# Tuning a nanobody against cyclohexa-1,5-dienecarbonyl-CoA hydratase

The target is a bacterial cyclohexa-1,5-dienecarbonyl-CoA hydratase: MNTTVESPVKVEKREGLWLVRLDRPKANVIDAAMTEALCRVFVEARETAGLKVIVLSHSGPHFSFGASVQEHLPETVASMLRSFHGLFRAIAASGVPVLAAVRGQCLGGGLELASFCQRVFAAPDAKLGQPEIVLGVFAPVASLVLPERVGRAAAEDLCLSGRSVGAEEARRIGLVDELADDPEAAALKYASEQLLRHSAASLAHALKALRARHHEHFFAELDRLEASYLRELMATHDATEGIRAFLEKRAPNWSNS

The starting binder is a nanobody: EVQLVESGGGLVQPGGSLTLSCAASGFDISGNVMAWYRQAPGKKRELVAGINSNGRTKYMDSVKGRFTISRDNAKNSVYLQMNSLRAEDTAVYYCATRENVGPGFDFDGLDLWGQGTLVTVSS

The binder's CDR3 loop meets the target's nonpolar A27, F65, P131, V134 and L135, along with the positively charged K26 and K127. CDR2 meets the target segment around A245 to R250. Numbering runs sequentially along each chain, without an antibody scheme. All structures and binding outcomes here are computed, not measured.

## 1. Position 54

Is N to R at position 54 expected to enhance or reduce affinity? It is expected to reduce it. In CDR2, N54 hydrogen-bonds to the target backbone at A245 and R250. Arginine still rests against K249 and R250 but loses those bonds, which probably need the short amide.

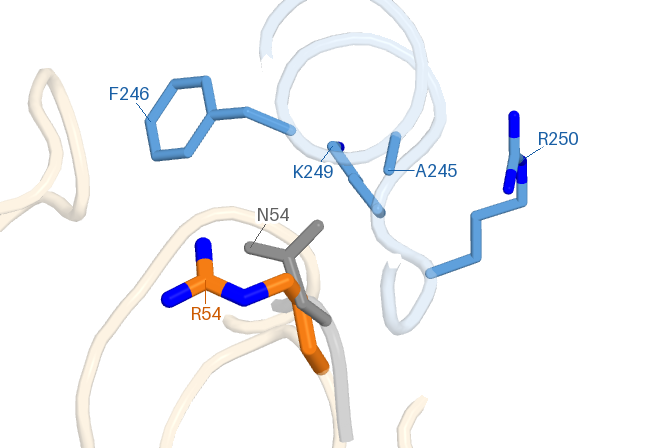
N to R at position 54 is shown with target A245, F246, K249 and R250 (old side chain gray, new orange, target blue). Dashes in these pictures mark polar contacts in a single prediction; the text counts only contacts that most of the models share.

## 2. Position 98

Should you expect R to V at position 98 to boost binding? No, expect a steep decline. In CDR3, R98 lies against target F65. Valine may be too short to reach that ring, though the variant cannot be placed reliably.

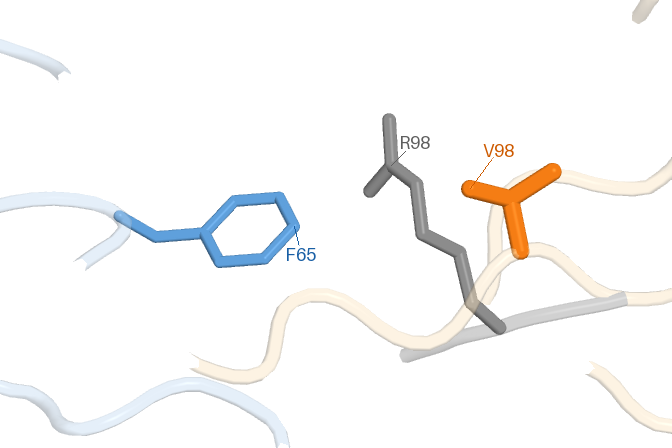
R to V at position 98 is overlaid on the earlier pose beside target F65.

## 3. Positions 104 and 109

Does the variant with G to S at position 104 and G to F at position 109 bind more tightly than the running best? Yes, it is predicted to, and both CDR3 substitutions carry forward.

G109 only grazes target H62 and Q105, whereas phenylalanine packs against the target's H62, G104, Q105, D125 and K127. Binder position 104 stays in light contact, and binder D106 gains a hydrogen bond to target S164. The ring plausibly fills unused space, but neither substitution is tested alone.

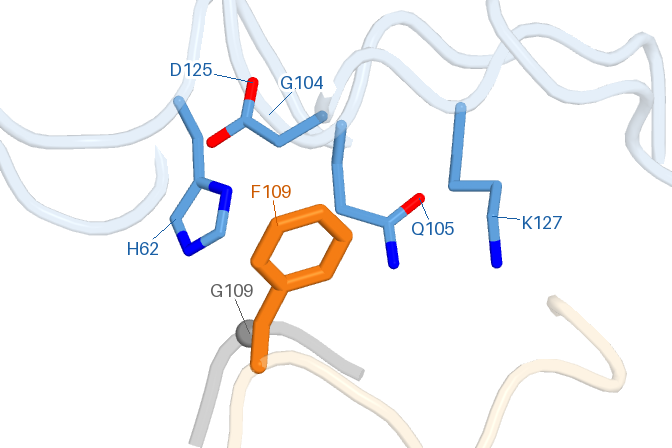
G to F at position 109 is shown with target H62, G104, Q105, D125 and K127.

## 4. Position 109

Is F to S at position 109 expected to raise or lower affinity? It is expected to lower it sharply. Serine touches and hydrogen-bonds to target Q105 but gives up the ring's other contacts, suggesting that broad packing matters more here. Binder N54 also loses bonds that the running best makes to the target backbone at F246 and A251.

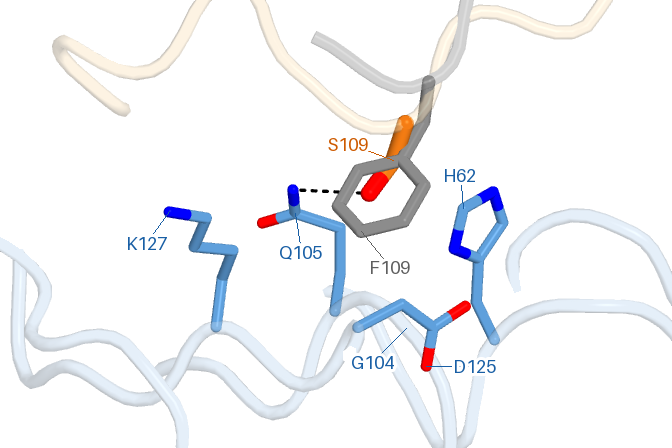
F to S at position 109 is shown with target H62, Q105 and K127.

## 5. Positions 102 and 109

Should G to I at position 102, with F to Y at position 109, boost binding? No, expect a large drop. In CDR3, G102 skims target F246, while F109 covers the patch around target Q105. The variant has no dependable pose to show whether the added bulk or the hydroxyl is responsible.

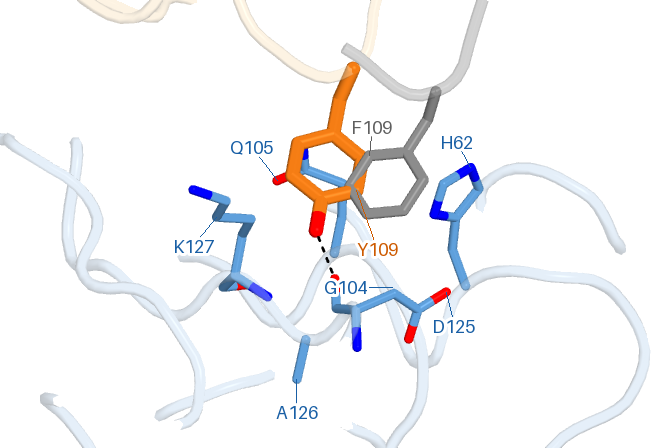
F to Y at position 109 is shown with target H62, Q105, D125 and K127.

## 6. Position 106

Does D to Q at position 106 give tighter binding than the running best? No, predicted binding is much weaker. D106 in CDR3 hydrogen-bonds to target S164. Longer, uncharged glutamine may disrupt that bond, but its placement is uncertain.

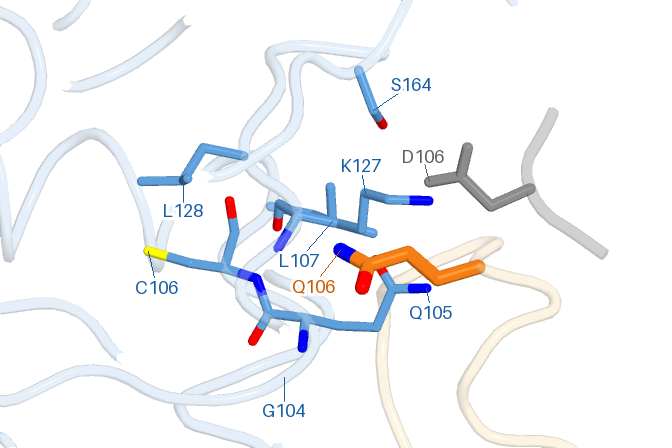
D to Q at position 106 is overlaid on the earlier pose near target Q105, K127 and S164.

## 7. Positions 31 and 109

Are G to Y at position 31 and F to L at position 109 expected to enhance or reduce affinity? Together they are expected to reduce it greatly. Tyrosine might crowd target K249, which G31 in CDR1 just brushes, and leucine might cover less than F109 does. Without a trustworthy pose, both remain guesses.

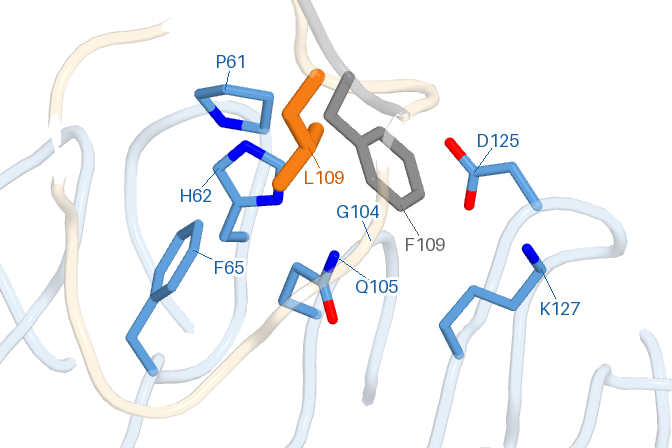
F to L at position 109 is overlaid on the earlier pose near target H62, Q105 and K127.

## 8. Positions 53 and 54

Should you expect a boost from S to R at position 53 with N to F at position 54? No, expect a severe decline. Binder S53 hardly meets the target, while arginine presses against F246 and K249, bringing two positive charges together. F54 keeps contact with target F246 but loses all of asparagine's bonds to the backbone. Either change could hurt.

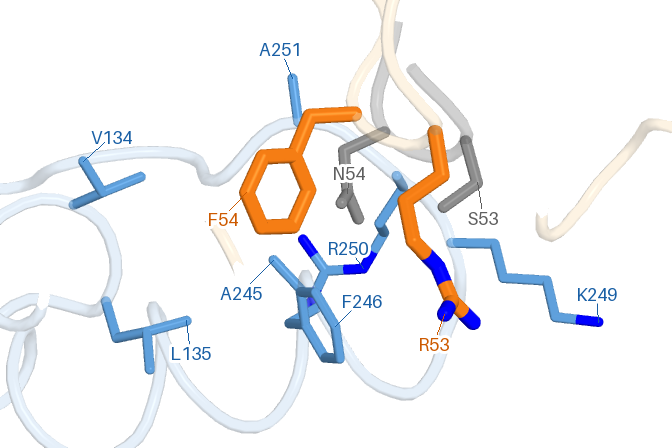
S to R at position 53 and N to F at position 54 are shown with target F246, K249 and R250.

## 9. Position 102

Does G to I at position 102, on its own, tighten binding? No, modelled binding is far weaker. Glycine skims target F246, whereas isoleucine packs against P131. Binder P103 and D111 gain packing, but N54 loses its bonds to target A245, F246 and A251. The bulk seems to shift how the binder sits.

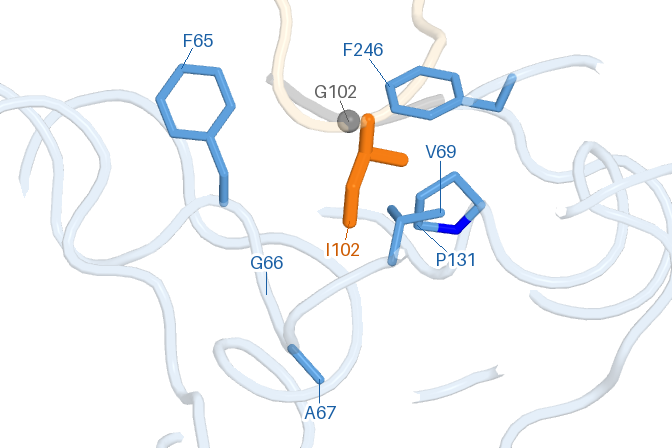
G to I at position 102 is shown with target F65, P131 and F246.

## 10. Position 105

Is F to Y at position 105 expected to raise or lower affinity? It is expected to raise it, and this variant becomes the running best. Both rings rest on target V134, while neighbouring CDR3 residue D106 gains a hydrogen bond to target Q105. The hydroxyl has no evident partner, so its benefit may be indirect.

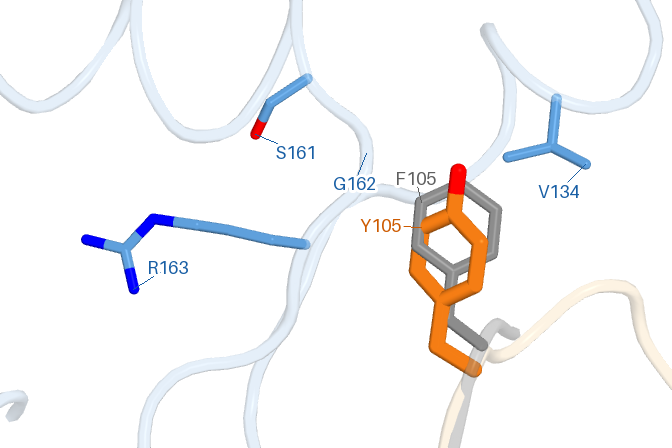
F to Y at position 105 is shown with target V134, S161, G162 and R163.

## 11. Positions 102 and 104

Should G to Y at position 102, with S to Y at position 104, boost binding? No, expect a sharp fall. Binder G102 lightly touches target F246, and S104 grazes Q105, L107, P131 and S164. Two large rings may not fit, though no reliable pose confirms this.

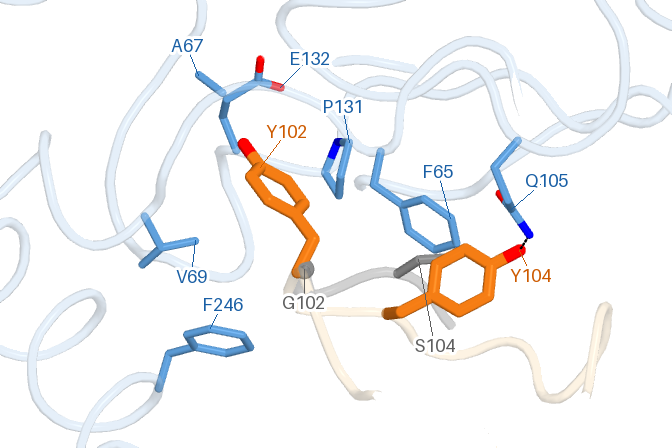
G to Y at position 102 and S to Y at position 104 are shown with target F65, Q105, P131 and F246.

## 12. Positions 53 and 102

Does the variant with S to F at position 53 and G to S at position 102 bind more tightly than the running best? No, it is predicted to bind far more weakly. Both positions make fuller contact, F53 with target F246 and K249, and S102 with target F65. However, binder N54 loses its bonds to target A245 and F246, which may outweigh those gains.

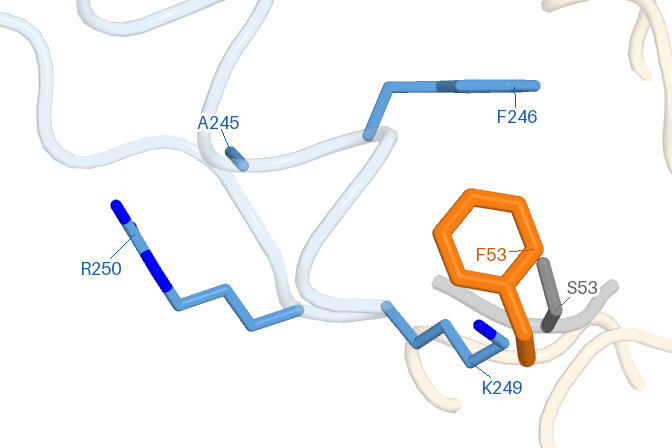
S to F at position 53 is shown with target A245, F246, K249 and R250.

## 13. Positions 105 and 111

Are Y to W at position 105 and D to T at position 111 expected to enhance or reduce affinity? A large reduction is expected. Threonine cannot replace the salt bridge from CDR3's D111 to target K26, and tryptophan may fit poorly against target V134. The pose is uncertain, and the effects cannot be separated.

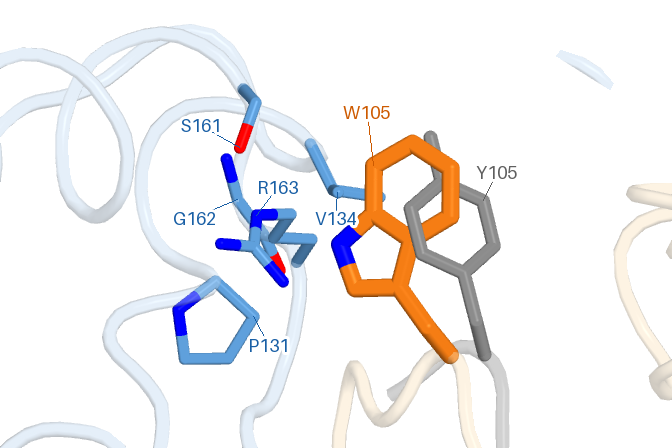
Y to W at position 105 is shown with target P131, V134 and S161.

## 14. Position 53

Should you expect S to F at position 53 alone to boost binding? No, expect a major decline. The ring again lies against target F246 and K249. Binder N54 gains contact with target A251 but loses its packing on F246 and its bonds to A245 and F246. Bulk at 53 apparently suffices to dislodge its neighbour.

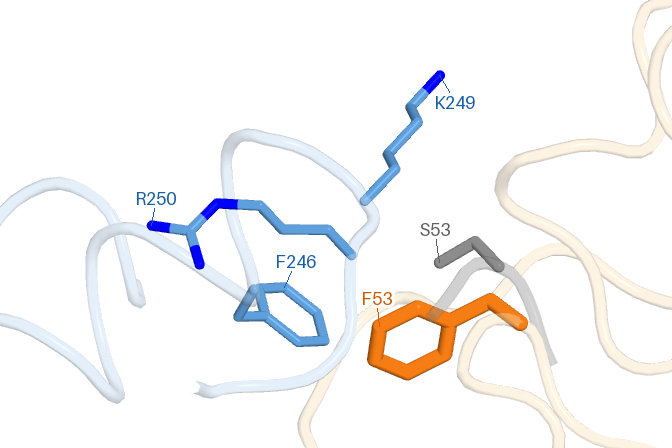
S to F at position 53 is shown with target F246, K249 and R250.

## What the predictions favor

The best design overall is variant 10: EVQLVESGGGLVQPGGSLTLSCAASGFDISGNVMAWYRQAPGKKRELVAGINSNGRTKYMDSVKGRFTISRDNAKNSVYLQMNSLRAEDTAVYYCATRENVGPSYDFDFLDLWGQGTLVTVSS

It carries G to S at position 104, F to Y at position 105 and G to F at position 109. It is predicted to bind far better than the start, with moderate confidence in the modelled interface.

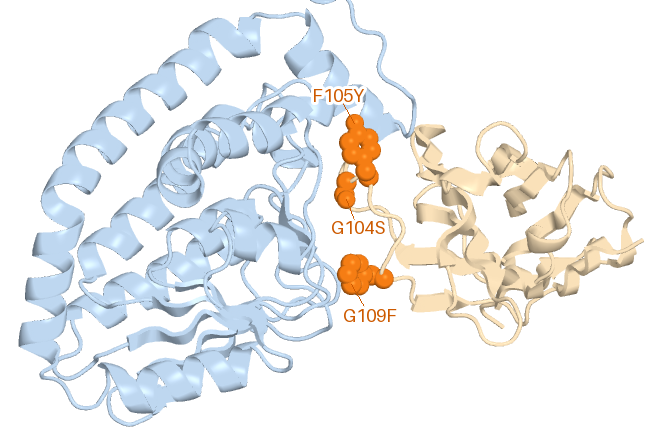
The final complex shows the target in pale blue, the binder in pale orange and the substituted side chains as orange spheres.

In CDR2, the predictions favor asparagine at 54, bonded to the target backbone, with a small serine beside it. In CDR3, they favor phenylalanine at 109 for broad packing, tyrosine at 105 against target V134, aspartate at 106 for hydrogen bonds and a long arginine at 98 against target F65. Binder V101 and P103 supply nonpolar contact, while D108 and D111 pair with target lysines, though none of these four is tested alone.

The predictions argue against bulk at 53 and against replacing glycine at 102. On this target, new packing appears to be a poor trade when it costs binder N54 its hydrogen bonds.